Interviewer: What surface does this minibinder cover? Its target is an RNA polymerase sigma-70 region 4 domain-containing protein from Chloroflexota.

The target sequence is MSAEAIIHQCECEVCKAGLEAEIVKSHQRINLFLSRLNEPQRRWYAATLSEEGDSPSDCQLALITGLDEKTIRRGKAEMQDQLSFLPADRQRREGGGRLRAEKKTRS

The starting binder is QLLSRKEMLRVHERLFLKALKEDKEMAREIERIFKELSGEEAFREMARLLKKQLREKFGWSDATINNFLRYFRKLLKKFEKNPEAFERIMREAQ

Structure prediction before any mutation:
């Protein structure tokens, strides 16, 4: 199998039925975008697709995006926490003190 | 933007109608169940028929079917509060 980008085909019931062309196009565009993201970026983007009250369920998002539900719940929790585990200034090398030896892999 | 819950319920009503049009014997059984049963028992019997059709005729995965059935449970409650809506769907499916 080629390592080239694989664009997930939405498996939600609406796309599988094919009755709503604009929904199908929307989900195809979402999956096109996801195919260009790394793993944490995919789960964070998927989390933004939820809206309070009218948001798709975790199950629905999983069918749309191909991410499993656990990954979706993780992304939602991380976005709710405002990504505090990865501060925006993490691009500089932390270690001006004693903590340089504990590195985290950046994505 | 993704659909609101109201819009999703309307879309799932259309999916239900499509399923009924594809299998007239199932449609007759669902109509009978609606008239004879209610609540969880009615849902369970209708879901059994829909799951069989969606898997066998439409080739849907269990995950896709289960997500449809989550919305169908809400549809059935709506039909029980307004049986005229159900009868309209059944007439349109004929």
């Amino acid at each position: 199998m080629s390592a080239e980008a694989i664009i997930h085909q939405c498996e939600c019931e609406v796309c599988k039925a094919g009755l709503e062309a604009e929904i199908v196009k929307s989900h195809q565009r979402i999956n096109l975008f996801l195919s260009r993201l790394n793993e944490p970026q995919r789960r964070w983007y998927a989390a933004t697709l939820s809206e309070e009250g009218d948001s798709p369920s975790d199950c629905q998002l999983a069918l749309i995006t191909g991410l499993d539900e656990k990954t979706i719940r993780r992304g939602k929790a991380e976005m709710q926490d405002q990504l505090s585990f990865l501060p925006a200034d993490r691009q500089r090398r932390e270690g001006g003190g004693r903590l340089r030896a504990e590195k985290k892999t950046r994505s | 933007q993704l659909l609101s819950r109201k819009e999703m319920l309307r879309v799932h009503e259309r999916l239900f109608l499509k399923a009924l049009k594809e299998d007239k014997e199932m449609a007759r059984e669902i109509e009978r169940i609606f008239k004879e049963l209610s609540g969880e028992e009615a849902f369970r019997e209708m879901a059994r028929l829909l799951k069989k059709q969606l898997r066998e005729k439409f080739g849907w995965s269990d995950a896709t079917i289960n997500n449809f059935l989550r919305y169908f449970r809400k549809l059935l409650k709506k039909f029980e509060k307004n049986p005229e809506a159900f009868e309209r769907i059944m007439r349109e499916a004929q």

Designer: It covers mainly two neighbouring stretches of the target. One runs from E11 to I23 and mixes acidic E13 and E20 with nonpolar V14 and L19. The other includes P56, Q60 and L63. The binder meets them mostly with its first and fourth helices. Every structure and outcome here comes from computation, not laboratory measurement.

Interviewer: Take that binder as the working design, which each mutant has to beat. Say we introduce K18F and R70K. Gain, loss, or no real difference in binding?

Designer: A large predicted loss. In the first helix, K18 rests against target L19, while in the fourth, R70 hydrogen-bonds to target S57. Phenylalanine brings a rigid ring and lysine shortens the reach, but the mutant cannot be placed reliably, and either change could be responsible.

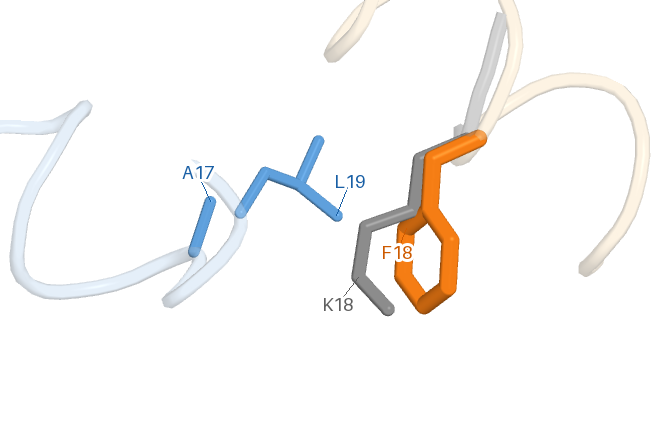
K18F near target A17 and L19, overlaid on the working design's pose, with the old side chain gray, the new one orange and target residues blue. In every panel, a dashed line is a polar contact in that particular model; some don't hold up in repeat predictions, and the text doesn't count them.

Interviewer: After R14Y, does the binder attach better?

Designer: No, it is predicted to attach far less well. R14 lies against target L19 and forms a salt bridge with target E20. With tyrosine, no dependable arrangement emerges, suggesting that this site needs the positive charge or flexible reach of arginine.

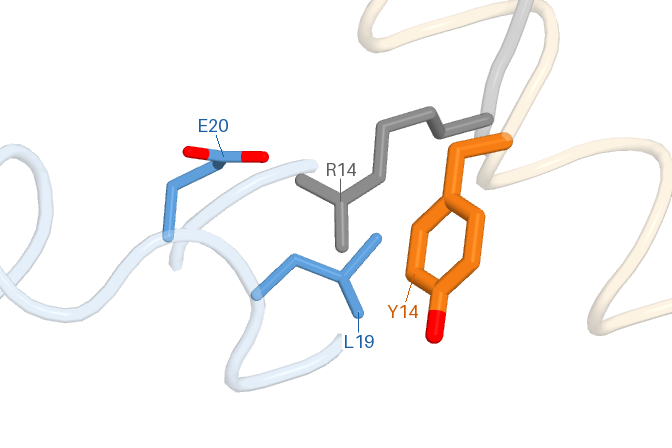
Binder change R14Y beside target L19 and E20.

Interviewer: Which way does affinity move with L3Y and N67Y?

Designer: Downward, in the prediction. Loop position 3 still touches target I23. Y67 keeps the hydrogen bond to target Q60 and adds contact with C59, but loses asparagine's bond to target E13. Binder R5 and R70 lose hydrogen bonds too. The rings may disturb the fit, though neither is tested alone.

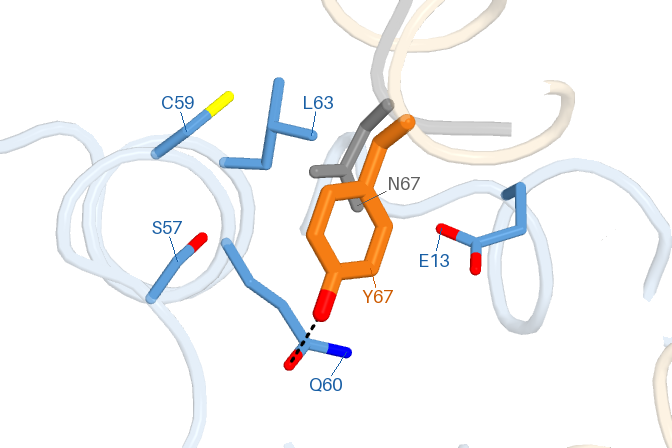
Binder change N67Y among target E13, S57, C59, Q60 and L63.

Interviewer: Suppose we make A63M and N67H. Gain, loss or neither?

Designer: A predicted gain, so both enter the working design. Alanine only grazes target L63, whereas methionine settles against it and C59. Histidine keeps a hydrogen bond to target E13, gives up the one to Q60 and adds contact with C59. Fuller packing with the E13 bond intact may explain the pair's advantage.

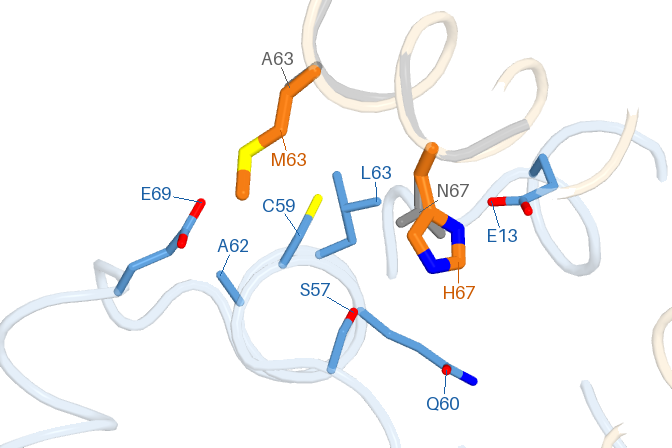
Binder changes N67H and A63M near target E13, C59, Q60 and L63.

Interviewer: Does it attach better with K18L and H67R?

Designer: No, modelled attachment is far weaker, with no trustworthy placement. K18 only brushes target A17 and L19 at this point, while H67 bonds to target E13 amid C59, Q60 and L63. Arginine's charge suits glutamate, but its length may not suit the space. The leucine could also contribute.

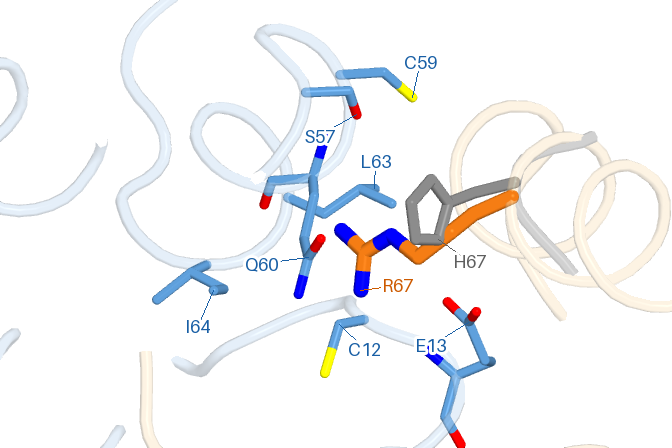
Binder change H67R overlaid on the working design's pose, near target E13, C59, Q60 and L63.

Interviewer: Where do Q1G and T64Q take the affinity?

Designer: Sharply downward, by the computation. Q1's backbone bonds to target S26. T64 bonds to the backbone of target E11 and sits against E13. A longer glutamine might overshoot that close partner, but the mutant yields no credible complex to confirm it.

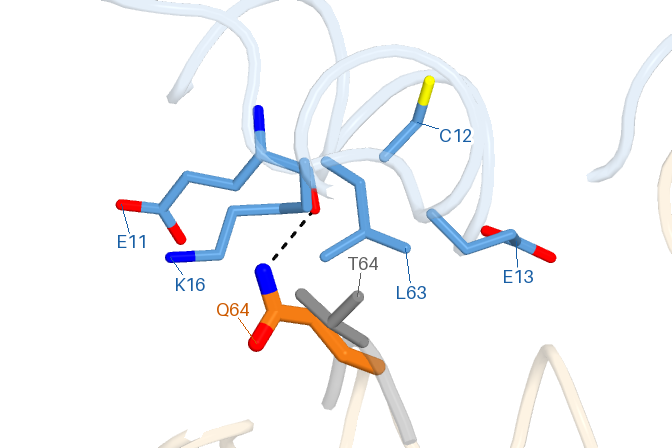
Binder change T64Q beside target E11, C12 and E13.

Interviewer: Say we put in Y71F. Gain, loss or no real difference?

Designer: No real difference in predicted binding, so tyrosine stays. It skims target E13 and Q60 from the fourth helix, and phenylalanine still skims E13. The hydroxyl appears to add little.

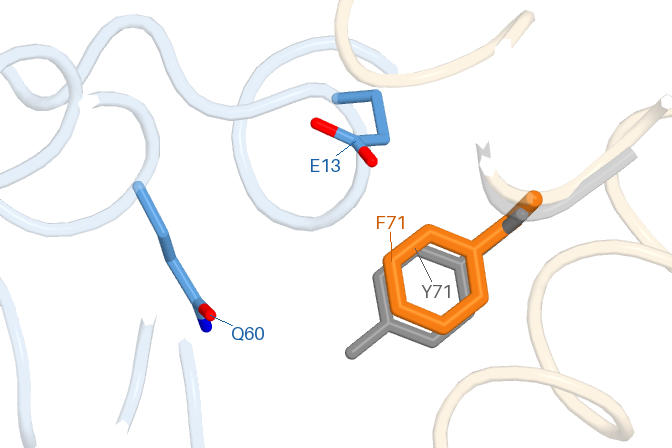
Binder change Y71F near target E13 and Q60.

Interviewer: Is attachment better after L2K and Y71M?

Designer: No, it is expected to be weaker. L2, in the opening loop, trades nonpolar contact with target L49 and P56 for lysine's salt bridge to target E51. Position 71 stays marginal. An exposed salt bridge may not repay the lost packing, although methionine could share the blame.

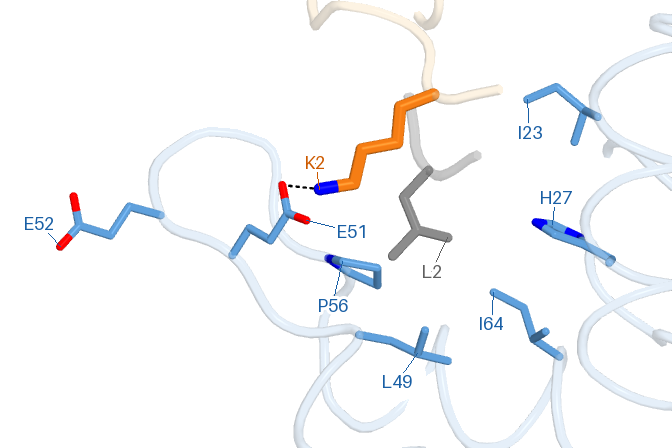
Binder change L2K with target L49, E51 and P56.

Interviewer: Which direction does affinity take with R5V?

Designer: Nowhere; the prediction stays put, and R5 remains. Both residues lean on target D54 and hydrogen-bond to it through their own backbone, which probably explains the tolerance. Binder M8 also picks up contact with target V14, without evident benefit.

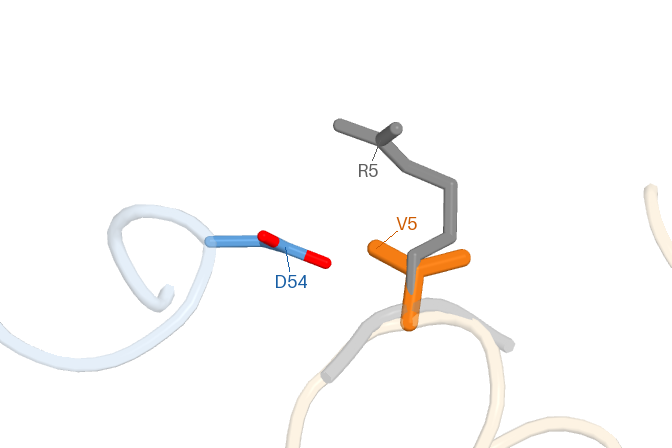
Binder change R5V beside target D54.

Interviewer: Would Q1G with M63D be a gain, a loss or neither?

Designer: Neither, as modelled, and they are not kept. Glycine loses the backbone bond to target S26, and aspartate hardly reaches target C59 and L63, while binder M8 again meets target V14. Both the terminal bond and methionine's packing look dispensable.

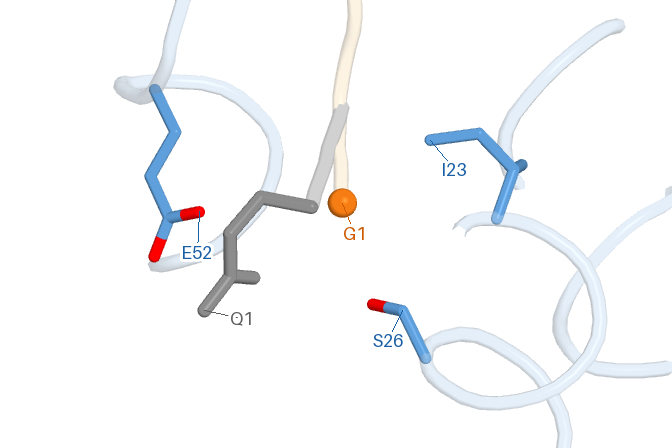
Binder change Q1G near target I23, S26 and E52.

Interviewer: Does the binder hold better with R14L and T64V?

Designer: No, its predicted hold is far poorer, with no convincing bound structure. Leucine cannot make R14's salt bridge to target E20 or its bond to the backbone of L19. Valine matches threonine's shape but lacks the hydroxyl for target E11. Either polar loss might be enough.

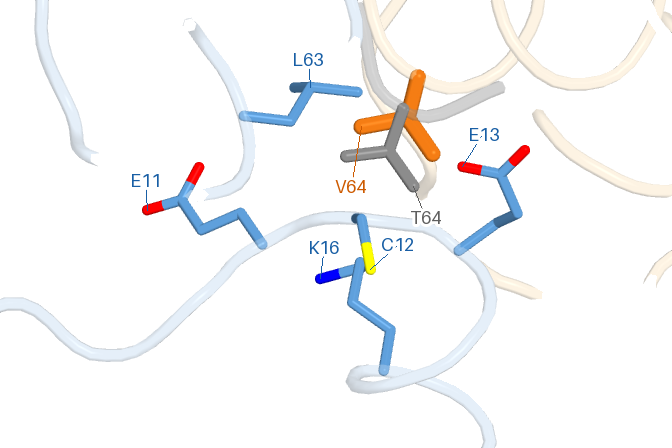
Binder change T64V beside target E11, C12 and E13.

Interviewer: How does affinity move with R70Y?

Designer: Upward in the prediction, and Y70 joins the working design. Arginine by now only skirts target S57 and C59, whereas tyrosine lies against target P56. Aromatic faces often pair well with proline rings, a plausible reason. Elsewhere, binder L2 shifts from target P56 to S50 and L61, and binder T64 gains contact with target C12.

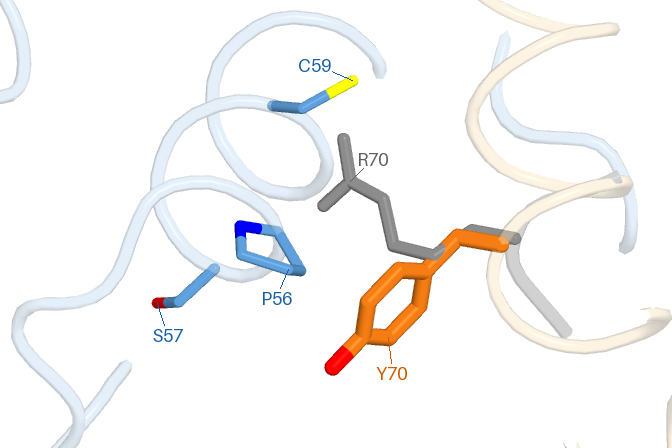
Binder change R70Y with target P56, S57 and C59.

Interviewer: Say we engineer in V11Y. Gain, loss or little difference?

Designer: A computed loss. V11, in the first helix, fits against target V14 and E20. Tyrosine also reaches target L19 and I23, while binder T64 loses contact with target C12. Touching more residues does not help here, perhaps because the ring's bulk unseats the neighbouring interface.

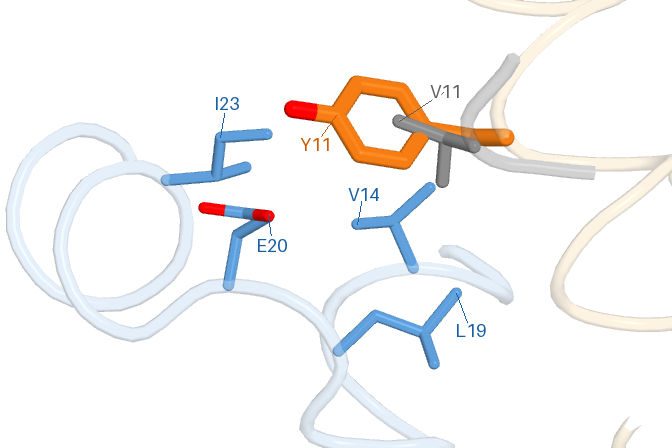
Binder change V11Y among target V14, L19, E20 and I23.

Interviewer: Do L15K and H67M make it attach better?

Designer: No, it is modelled to attach far less well, and its position becomes uncertain. L15 covers target E13 and L19, and lysine puts a charge into that packing. Methionine cannot replace H67's hydrogen bonds to target E13 and the backbone of P56. Both are plausible costs.

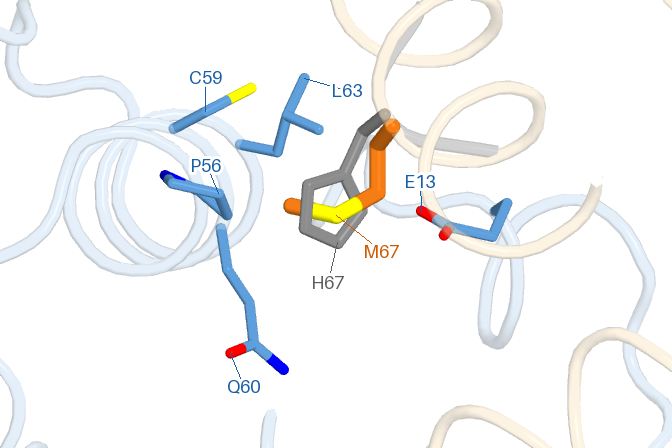
Binder change H67M overlaid on the working design's pose, near target E13, P56 and Q60.

Interviewer: Which way does affinity go with R5H and W60D?

Designer: Predicted affinity holds level, so neither is adopted. Position 5 loses its current salt bridges to target E52 and D54. Loop position 60 exchanges tryptophan's packing against target E13 and K16 for a salt bridge with K16. The effects may cancel, or both may be small.

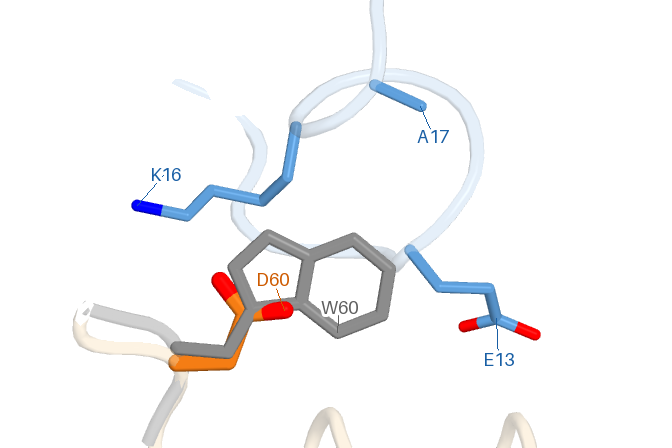
Binder change W60D near target E13, K16 and A17.

Interviewer: With K18H and Y70W, is there a gain, a loss or neither?

Designer: A gain in modelled binding, and both are carried forward. Position 18 still meets target L19, and position 70 still meets target P56, now with a broader ring. Among other shifts, binder L2 moves to target I64 and binder V11 reaches target I23. The rings may fit their partners better, but the credit cannot be divided.

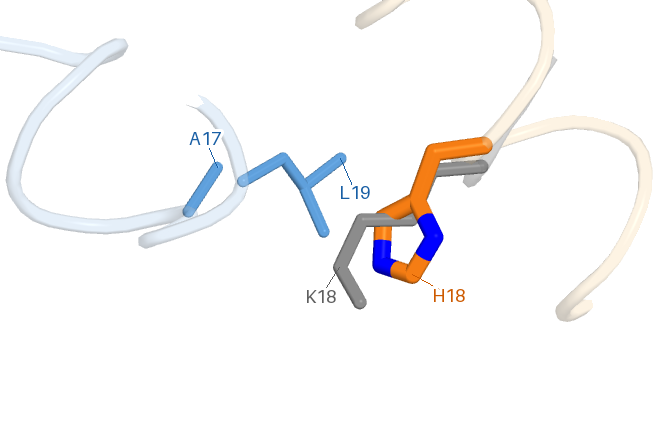
Binder change K18H beside target A17 and L19.

Interviewer: Does it attach better after M63A?

Designer: No, about as before in the prediction, so M63 stays. Alanine gives up most of methionine's contact with target C59, L63 and E69 at no clear cost. That suggests histidine supplies most of the earlier gain from A63M and N67H.

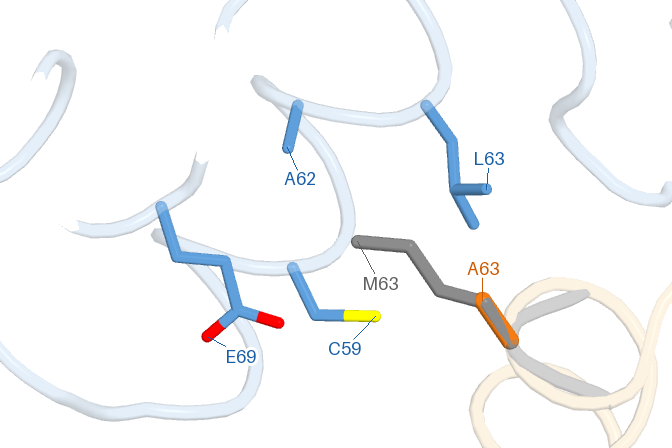
Binder change M63A near target C59, A62, L63 and E69.

Interviewer: Where does affinity head with H67Y and W70V?

Designer: Steeply downward, as computed. Y67 still lies against target E13, Q60 and L63 but makes no hydrogen bond to E13, and valine loses contact with target P56. The binder's opening loop also rearranges. Both mutants carrying Y67 lack that bond and fare worse, though each has a second change.

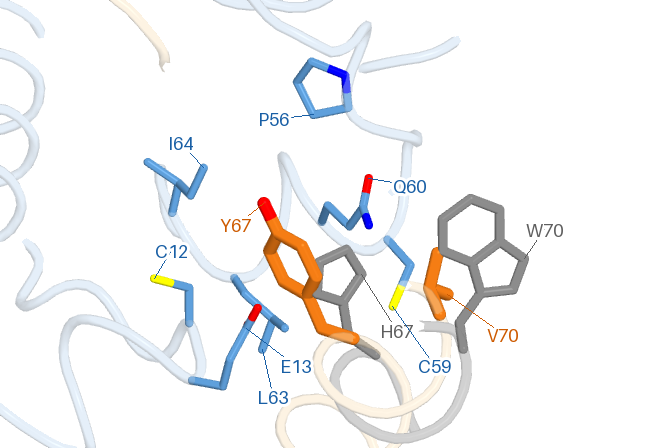
Binder changes H67Y and W70V with target E13, P56, Q60 and L63.

Interviewer: Say we introduce H12Y and W60K. Gain, loss or no real difference?

Designer: A large predicted loss, leaving no reliable complex. H12 hydrogen-bonds to target E13, and W60 lies across target E13, K16 and A17. Tyrosine may be too long to keep the bond, and lysine may repel target K16, unlike the aspartate tolerated earlier.

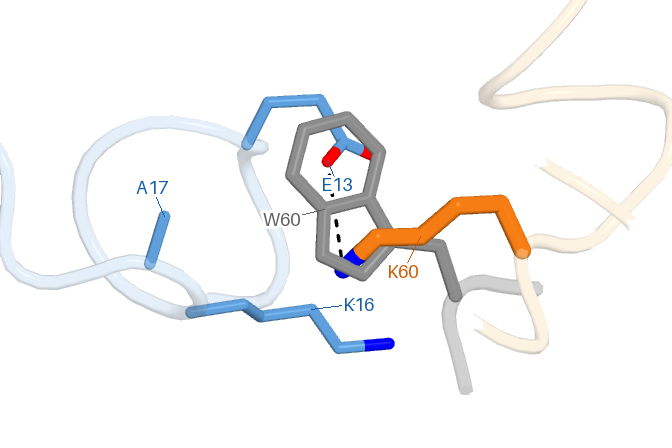
Binder change W60K near target E13, K16 and A17.

Interviewer: Which design comes out best overall?

Designer: The one carrying K18H, A63M, N67H and R70W. It is predicted to bind far better than the start, with a confidently modelled interface.

Its sequence is QLLSRKEMLRVHERLFLHALKEDKEMAREIERIFKELSGEEAFREMARLLKKQLREKFGWSDMTINHFLWYFRKLLKKFEKNPEAFERIMREAQ

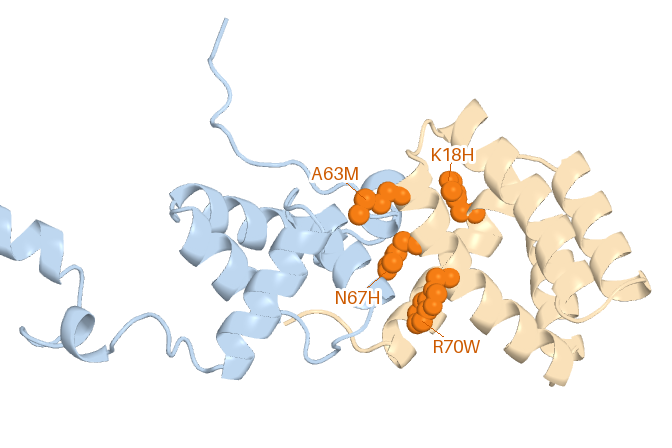
The whole final complex, with the target pale blue, the binder pale orange and side chains that differ from the start as orange spheres.

Interviewer: What does this target want from a binder?

Designer: The predictions favor surrounding target E13 with hydrogen bonds from binder H12 and H67 and packing from binder L15, T64 and F68. They also favor threonine at 64 for the backbone of target E11, arginine at 14 for target E20, and an aromatic ring at 70 for target P56. Nearby, they prefer compact valine at binder position 11 and probably a nonpolar residue at 2. Binder positions 1, 5, 63 and 71 accept at least some substitutions.

The clearest things to avoid are tyrosines at binder positions 11 and 14. On the less certain evidence of paired changes, the predictions also disfavor lysine at 15 or 60, a small side chain at 70, and replacing H12, T64 or H67 with residues that cannot keep their hydrogen bonds.